# An antibody Fv against a beta-lactamase hydrolase-like protein

A glutamate near the end of a helix was the most distinctive residue of this binding site, with polar, charged and aromatic antibody side chains gathered around it. It belonged to the target, a beta-lactamase hydrolase-like protein with a phosphatase-like domain, from Alphaproteobacteria. Every structure and effect described here was computed, and none was measured.

Target sequence: MRIKRLNGMFTVATQVDLAKIGKIAETGYKAIVCNRPDGEGADQPGFEEMSKIARDLGLRTVYTPIALTGATEKDHAAFARVLEDMPKPILAY

Starting Fv: VH: QVQLRESGPGLVKPSQTLSLTCTVSGDSIAKFFLSWNWIRQRPGRGLEWIGYINSNGITNYNPSLRSRIAISLETAKNQLSLRLSSVSAADTAIYYCARRQYDETDIDLTFGFDFWGQGTLVTVSS VL: DIQMTQSPSSLSASVGDRVTITCRASHNIENYLNWYQQKPGKAPKLLIYAASNLHSGVPSRFSGSGSRTDFTLTISSLQPEDFAAYYCQQDLILPFTFGQGTRLEIK

Folding the sequences together gives this model.
Amino acid sequence: MRIKRLNGMFTVATQVDLAKIGKIAETGYKAIVCNRPDGEGADQPGFEEMSKIARDLGLRTVYTPIALTGATEKDHAAFARVLEDMPKPILAY
Amino acid sequence: QVQLRESGPGLVKPSQTLSLTCTVSGDSIAKFFLSWNWIRQRPGRGLEWIGYINSNGITNYNPSLRSRIAISLETAKNQLSLRLSSVSAADTAIYYCARRQYDETDIDLTFGFDFWGQGTLVTVSS
Amino acid sequence: DIQMTQSPSSLSASVGDRVTITCRASHNIENYLNWYQQKPGKAPKLLIYAASNLHSGVPSRFSGSGSRTDFTLTISSLQPEDFAAYYCQQDLILPFTFGQGTRLEIK
Repeated sequence: MRIKRLNGMFTVATQVDLAKIGKIAETGYKAIVCNRPDGEGADQPGFEEMSKIARDLGLRTVYTPIALTGATEKDHAAFARVLEDMPKPILAY
Repeated sequence: QVQLRESGPGLVKPSQTLSLTCTVSGDSIAKFFLSWNWIRQRPGRGLEWIGYINSNGITNYNPSLRSRIAISLETAKNQLSLRLSSVSAADTAIYYCARRQYDETDIDLTFGFDFWGQGTLVTVSS
Repeated sequence: DIQMTQSPSSLSASVGDRVTITCRASHNIENYLNWYQQKPGKAPKLLIYAASNLHSGVPSRFSGSGSRTDFTLTISSLQPEDFAAYYCQQDLILPFTFGQGTRLEIK
């Protein structure tokens, strides 16, 4: 799972593998933001599955789906609010 | 050079709380992509992971011990601590602190427990 | 929990021998397998991480191989200082778990 830190508070990542959520917790993230709509890919884990594992590991999670066709103005506003409200640092995928 | 050193009482009575400190030098416990771990080695039984704490205070504990463990940080002193409550003779062991590290661009890349303290023996006895 | 089983539990070998120690995981752990050496009265020391990567400062006679559930630590030419216990450990899924250890004795 490749990551890119945009700043000290925010990281973007490729698809989160359910077996690797423990690594996200251990590295120092406090929250996972899922931008990927459920059902977008064939073998994609759903948000609910990811969220259950993450909570057991002490992480906060939020679902903010953004379609492959691009983010709307409403999507930008929702995502910005999530970045304000969620505990930092955040990993988003 | 990163160095870790465990300290605390070598003898604890049954039903009391075992309390240990790990002092870290040559690195900061506040760094991202690191975790600070407690591992014990009971006589004749090999190594058992107890739990970790990271720079943001997230803890995860071995389920076998979870109800009795508290791991905390003292960032100003660059220390982590272990408290294990309600001890019995089964908790007699050498206790180690150890560091784990992740790659900053690929968190699938881990490097194991790359630095260990020397260990401290804790005996639980009447 | 993922159980880690090492084989053999102990072995004796001579200086210069090729030694292999195996580790089997109860579940697929991909390549998340580490090897440690522990000498009497000392803390464990990391030898191999991610199944096959040599930790800094470890002699090149040590190597690791395997994936999924079956892993091997090899010492290509045993030296007197290699007399120790050896442990495998998985770090894919919490709780992190260790093999029961292999004691290597020199004849």

The prefixes H: and L: mark the antibody's heavy and light chains, each numbered sequentially, and residues without a prefix are the target's. Each trial made replacements in the baseline, the best design up to that point.

The central glutamate, Glu26, formed a salt bridge with H:Arg100 and hydrogen bonds with H:Ser35 and H:Tyr102. Its helix also presented Lys20, Lys23 and Thr27, and led into a loop containing Gly28, Tyr29 and Lys30. Alongside lay the N-terminal segment, with Met1, Ile3 and Arg5.

## The helix and the N-terminal segment

Trial 1 combined H:N54M/H:Y102W/H:D108E. In CDR-H2, H:Asn54 had hydrogen-bonded to the backbone of Ala25 and Glu26. In CDR-H3, H:Tyr102 had lain against Lys23, Glu26 and Thr27, while H:Asp108 had engaged Met1 and formed a salt bridge with Lys20.

These replacements were predicted to diminish binding greatly. The complex could not be modelled reliably, so the new contacts were unknown. Methionine cannot donate asparagine's side-chain hydrogen bonds, and tryptophan lacks tyrosine's hydroxyl, so disruption around Glu26 was a plausible cause.

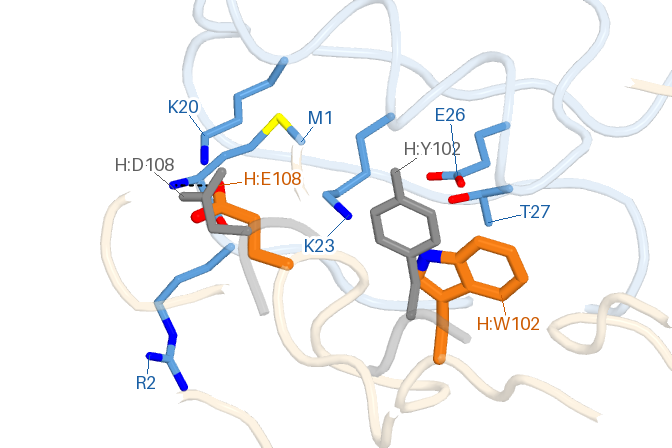
H:Y102W and H:D108E near Met1, Lys20, Lys23, Glu26 and Thr27, with old side chains in gray, new ones in orange and target residues in blue. Here and below, any dashes link polar atoms that lie close in one sampled model; the text counts only contacts that most of the models share.

Trial 2 introduced H:F33Q/H:Y102K/H:T105W, again replacing the tyrosine beside Glu26. H:Phe33, in CDR-H1, had rested against Ile3, Arg5 and Thr27, and H:Thr105, in CDR-H3, had paired its backbone with that of Ile3.

The variant was expected to be a weaker binder. H:Gln33 retained only a backbone hydrogen bond to Thr27, and H:Lys102 touched only Thr27. H:Trp105 met Arg5, but the backbone bonds from this loop to Ile3 and from H:Ile107 to Met1 disappeared. Lost aromatic packing and loosened backbone pairing may both have contributed.

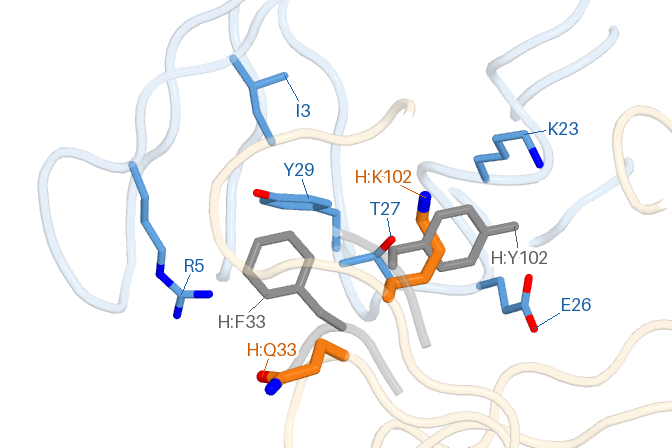
H:Y102K and H:F33Q with Ile3, Arg5, Lys23, Glu26 and Thr27.

## CDR-H2 and the loop after the helix

Trial 3 made the single replacement H:N56S. The asparagine had hydrogen-bonded to the backbone of Gly28 and leaned against Lys30.

Serine was predicted to boost binding, and this design became the baseline. H:Ser56 preserved those interactions and also nestled against Gly28, while H:Phe32 gained contact with Thr27. Because glycine leaves its backbone exposed, a short hydrogen-bonding side chain probably allowed a closer fit.

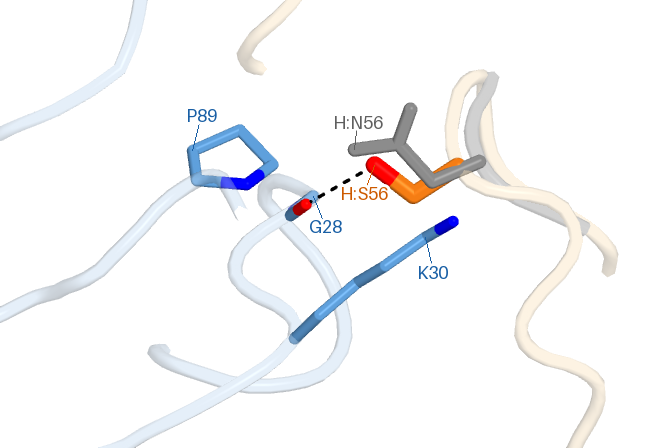
H:N56S beside Gly28, Lys30 and Pro89.

In trial 4, H:Y52W/H:S56R/H:T105M replaced that serine, the threonine paired with Ile3, and H:Tyr52, which had lain against Glu26 and hydrogen-bonded to its backbone.

The set was predicted to diminish binding. H:Met105 kept the backbone pairing. H:Trp52 and H:Arg56 still touched the target but made no hydrogen bonds to it, and H:Asn54 lost its bond to Glu26. The larger side chains seemed to preserve contact at the expense of polar complementarity.

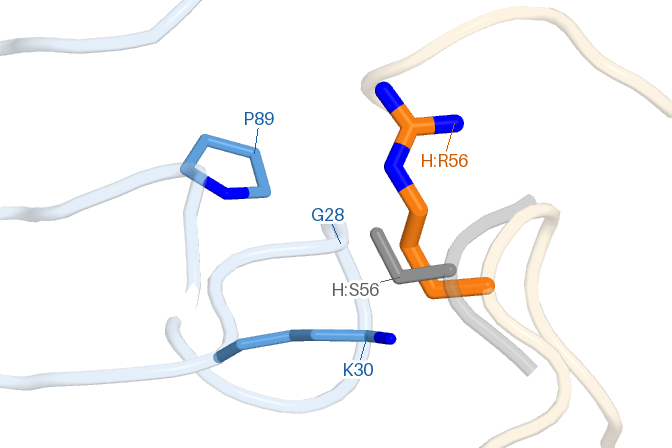
H:S56R beside Gly28, Lys30 and Pro89.

Trial 5 tested H:I58H, at a CDR-H2 position where isoleucine had rested against Lys30.

Predicted binding was essentially unchanged, and the baseline stood. Histidine instead touched Ala25 and Gly58 and hydrogen-bonded to the backbone of Leu57. The new interactions may simply have offset the one given up.

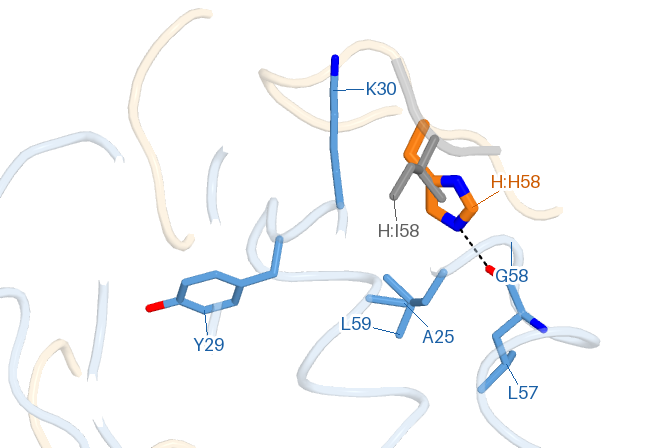
H:I58H among Ala25, Lys30, Leu57 and Gly58.

## The surface from Arg5 to Pro89

Trial 6 combined H:F32Y/H:N60K/H:T110V. H:Phe32, in CDR-H1, had spanned Arg5, Thr27, Gly28, Tyr29 and Pro89. H:Asn60 had hydrogen-bonded to the backbone of Leu57, whereas H:Thr110 had made no consistent contact.

A much weaker binder was expected from this combination. H:Tyr32 reached only Gly28 and Pro89, H:Lys60 touched Leu57 without the hydrogen bond, and H:Val110 stayed clear of the target. The bond from H:Tyr52 to Glu26 and the salt bridge from L:Glu30 to Lys20 also vanished. Such scattered losses suggested poorer seating of the whole Fv.

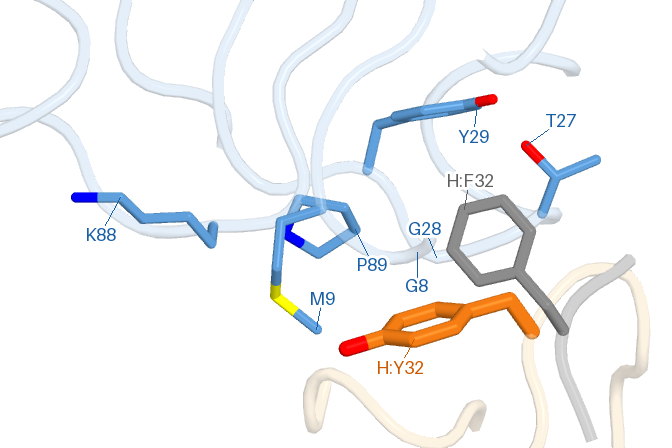
H:F32Y with Thr27, Gly28, Tyr29 and Pro89.

Trial 7 replaced the same phenylalanine within H:F32V/H:L34Y/L:D91N. H:Leu34 had only grazed Glu26 and Thr27, and L:Asp91, in CDR-L3, had hydrogen-bonded through its backbone to Lys23.

Predicted binding diminished sharply. H:Val32 retained only Thr27, H:Tyr34 remained marginal, and L:Asn91 lost the bond to Lys23. Valine was probably too short to reach Tyr29 and Pro89, although the other replacements could have shared responsibility.

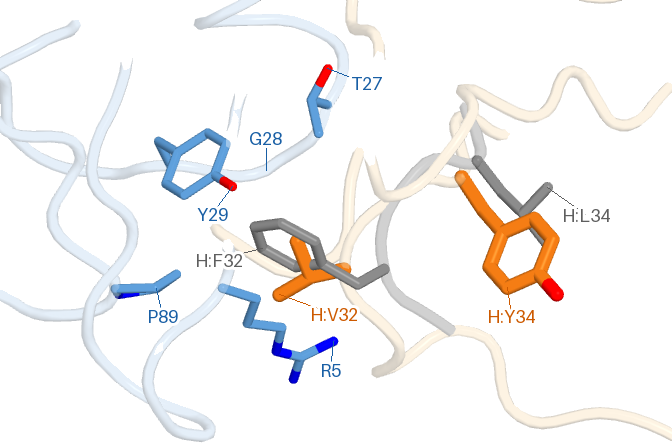
H:F32V and H:L34Y with Arg5, Thr27, Gly28, Tyr29 and Pro89.

## The hydrophobic patch around Ile3

Trial 8 made H:N54Q/H:N60K/H:I107Q. Both asparagines had hydrogen-bonded to the target backbone. H:Ile107, in CDR-H3, had sat among Met1, Ile3, Lys23, Ile24 and Thr27, with a backbone bond to Met1.

This variant was expected to be a far weaker binder. The Fv shifted on the target, leaving H:Gln107 only brushing the N-terminus and H:Lys60 without steady contact. H:Gln54 kept the bond to Glu26 but lost that to Ala25. Placing a polar amide in a largely hydrophobic patch was a likely contributor, though it was not tested alone.

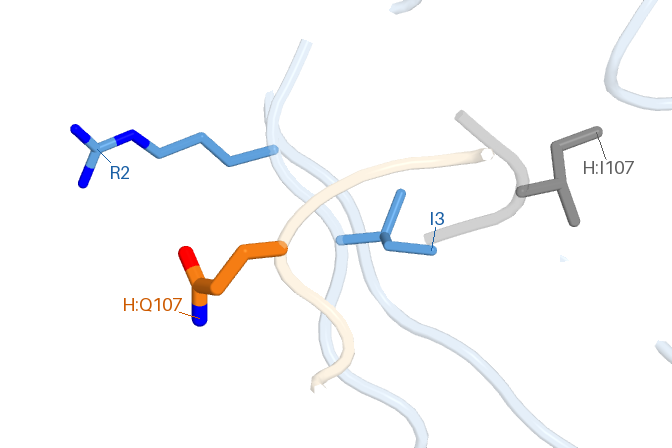
H:I107Q near Arg2 and Ile3, with the old binder laid onto the new pose.

Trial 9 applied H:F33D/H:S56G/L:D91E. The original residues had provided packing against Ile3, Arg5 and Thr27, the hydrogen bond to Gly28, and the backbone bond to Lys23, respectively.

Together they were predicted to diminish binding substantially. H:Asp33 formed a salt bridge with Arg5 but gave up the ring's packing, H:Gly56 lost the Gly28 bond, and L:Glu91 kept its bond to Lys23. H:Asp106 and H:Ile107 also lost hydrogen bonds to Met1. The new charge pair apparently could not compensate.

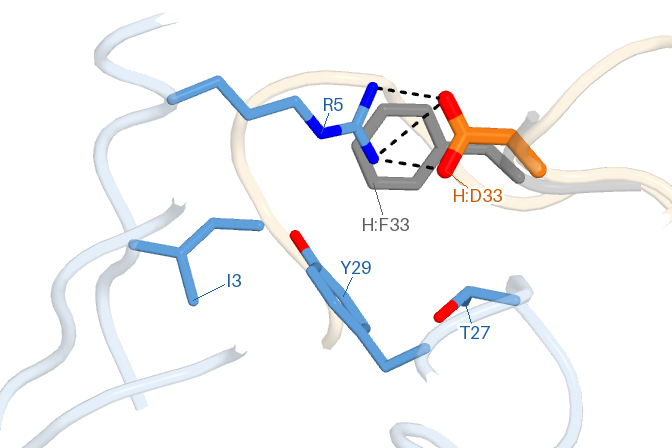
H:F33D with Ile3, Arg5, Thr27 and Tyr29.

Trial 10 examined H:T105E alone, at the position paired with the backbone of Ile3.

The replacement was predicted to leave binding about the same and was not adopted. Glutamate made the same bond, as methionine had earlier. A backbone interaction can tolerate varied side chains, although its loss in the tryptophan variant suggested possible limits.

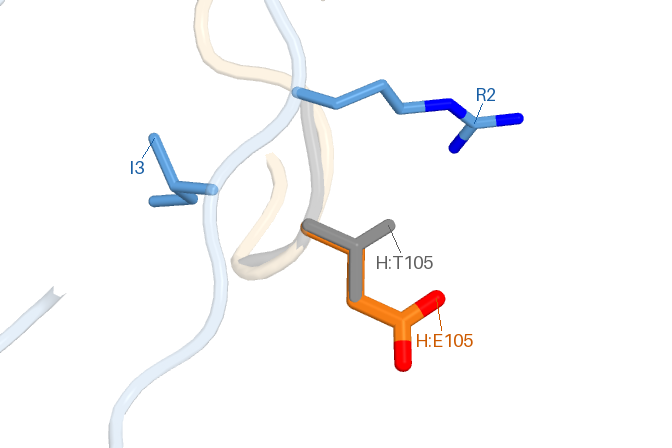
H:T105E beside Arg2 and Ile3.

In trial 11, that replacement returned within H:F32M/H:T105E/H:I107L. H:Phe32 had covered the surface from Arg5 to Pro89, and H:Ile107 had occupied the patch between the N-terminus and the helix.

The resulting Fv was expected to be a stronger binder and became the baseline. H:Met32 lay against Gly28, Tyr29 and Pro89, and H:Phe33 gained contact with Tyr29. H:Glu105 and H:Leu107 kept their backbone bonds, and the leucine touched all of isoleucine's neighbours except Thr27. Some light-chain contacts with Lys20 and Lys23 lapsed.

Since H:T105E had been neutral alone, a better fit of methionine, leucine or both was a reasonable inference. The contacts did not clearly explain the gain.

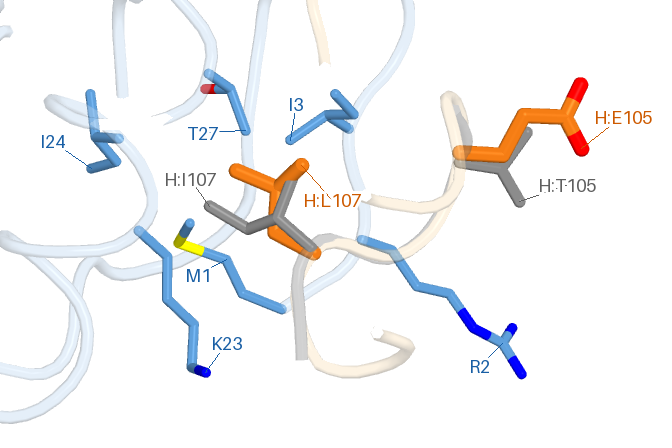
H:I107L and H:T105E with Met1, Ile3, Lys23, Ile24 and Thr27.

## The light chain and the heavy-chain loops beside it

Trial 12 tested L:F96Y in CDR-L3, where the phenylalanine now only skimmed Glu26.

Predicted binding hardly changed, so the baseline was retained. Tyrosine packed against Glu26 and hydrogen-bonded to it. The glutamate already had heavy-chain partners, which may have left little to gain from another.

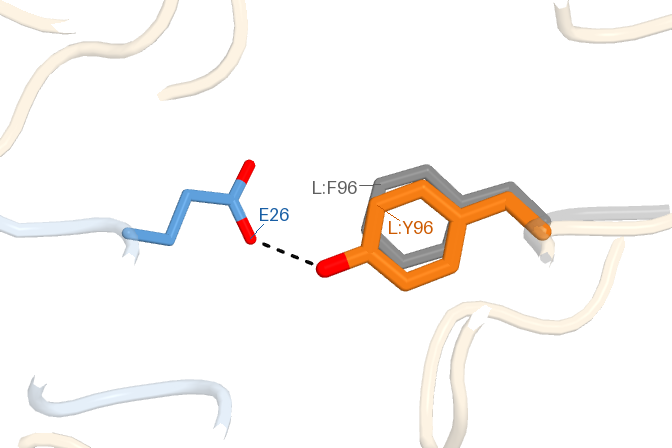
L:F96Y beside Glu26.

Trial 13 made L:Y32D in CDR-L1. The tyrosine had hydrogen-bonded to Lys20 and rested against Lys23.

The variant was expected to bind about as well as the baseline and was not carried forward. Aspartate formed a salt bridge with Lys23, and H:Asp108 gained packing against Lys20. Charge pairing and aromatic contact appeared roughly interchangeable here.

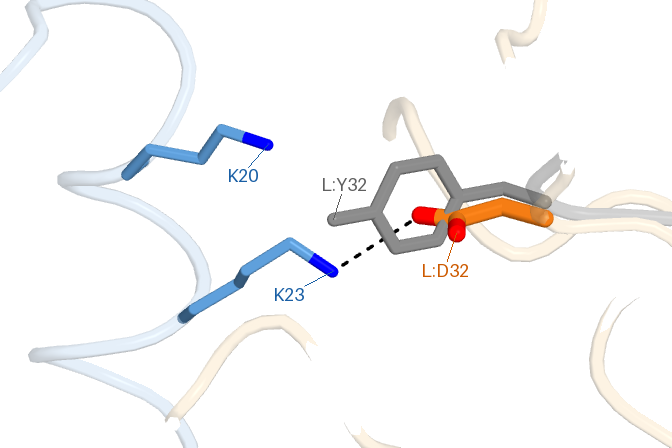
L:Y32D with Lys20 and Lys23.

Trial 14 restored starting residues through H:S56N/H:E105T/H:L107I. The serine had fitted against Gly28 and Lys30, the glutamate had paired with Ile3, and the leucine had filled the hydrophobic patch.

The reversal was predicted to diminish binding. The hydrogen bonds persisted and H:Ile107 regained Thr27, but H:Asn56 no longer packed against Gly28. This agreed with the earlier preference for serine, which left the separate value of leucine unresolved.

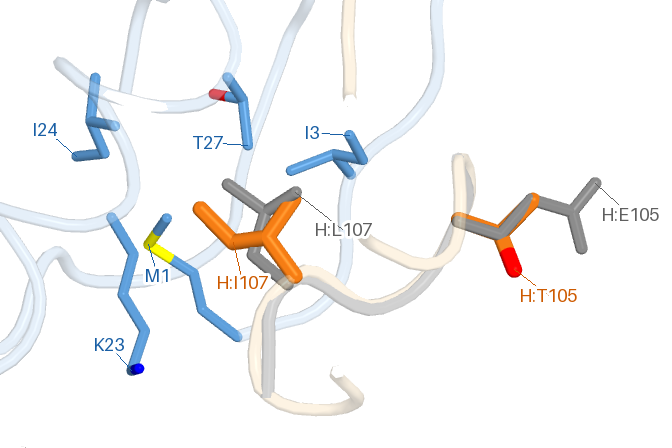
H:L107I and H:E105T with Met1, Ile3, Lys23, Ile24 and Thr27.

Trial 15 brought together H:I58H/L:Y32D/L:F96Y. In the baseline, H:Ile58 had only light contacts around Ala25, Lys30 and Leu57, L:Tyr32 engaged Lys20 and Lys23, and L:Phe96 skimmed Glu26.

No appreciable change in binding was predicted, and the baseline stayed. The new residues repeated their polar interactions with Leu57, Lys23 and Glu26, while H:Leu107 lost contact with Lys23. Individually neutral replacements thus remained neutral together.

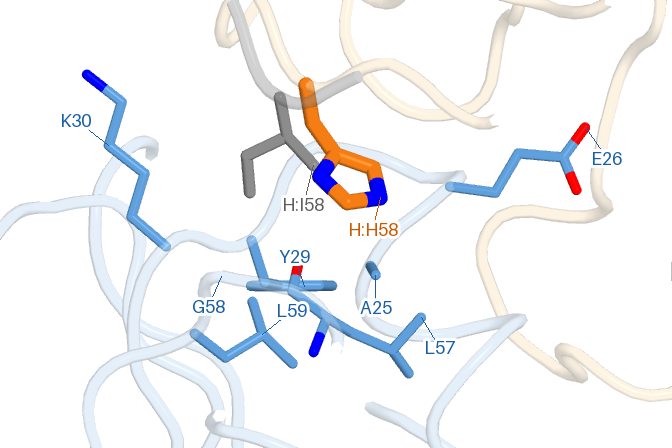
H:I58H among Ala25, Lys30, Leu57 and Gly58.

## The interface as a whole

The best design came from trial 11 and carried H:F32M/H:N56S/H:T105E/H:I107L. Its interface was modelled with confidence, and it was expected to be a much stronger binder than the starting Fv.

Final Fv: VH: QVQLRESGPGLVKPSQTLSLTCTVSGDSIAKMFLSWNWIRQRPGRGLEWIGYINSSGITNYNPSLRSRIAISLETAKNQLSLRLSSVSAADTAIYYCARRQYDEEDLDLTFGFDFWGQGTLVTVSS VL: DIQMTQSPSSLSASVGDRVTITCRASHNIENYLNWYQQKPGKAPKLLIYAASNLHSGVPSRFSGSGSRTDFTLTISSLQPEDFAAYYCQQDLILPFTFGQGTRLEIK

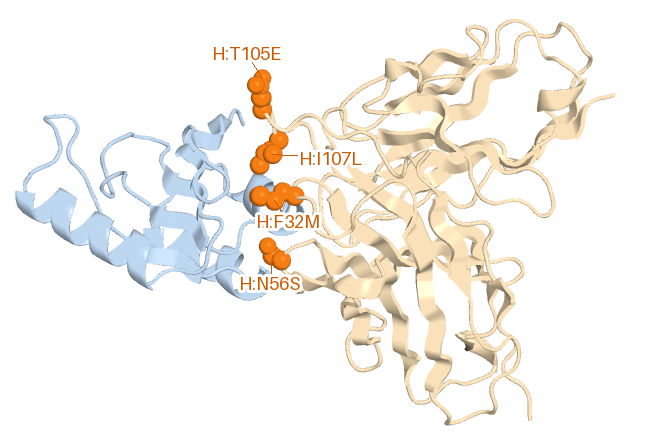
The whole final complex, with the target in pale blue, the binder in pale orange and side chains that differ from the start as orange spheres.

The predictions favored surrounding Glu26 with H:Ser35, H:Arg100 and H:Tyr102, while H:Tyr52 and H:Asn54 hydrogen-bonded to the helix backbone. The clearest single preference was for a small hydrogen-bonding residue, H:Ser56, against Gly28.

They also favored hydrophobic side chains at H:Met32 against Tyr29 and Pro89, at H:Phe33 against Ile3 and Thr27, and at H:Leu107 between Met1, Ile3 and Ile24. CDR-H3 paired its backbone with the N-terminal segment, and acidic residues met the nearby charges: H:Glu104 at Arg5, and H:Asp108 and L:Glu30 at Lys20.

The replacements to avoid, though seen only in combinations, were polar residues at H:33 or H:107, tyrosine or valine at H:32, lysine at H:60, and those that disturbed the hydrogen bonding of H:52, H:54, H:56 or H:102. New polar contacts from H:58, L:32 and L:96 were tolerated but brought no predicted gain.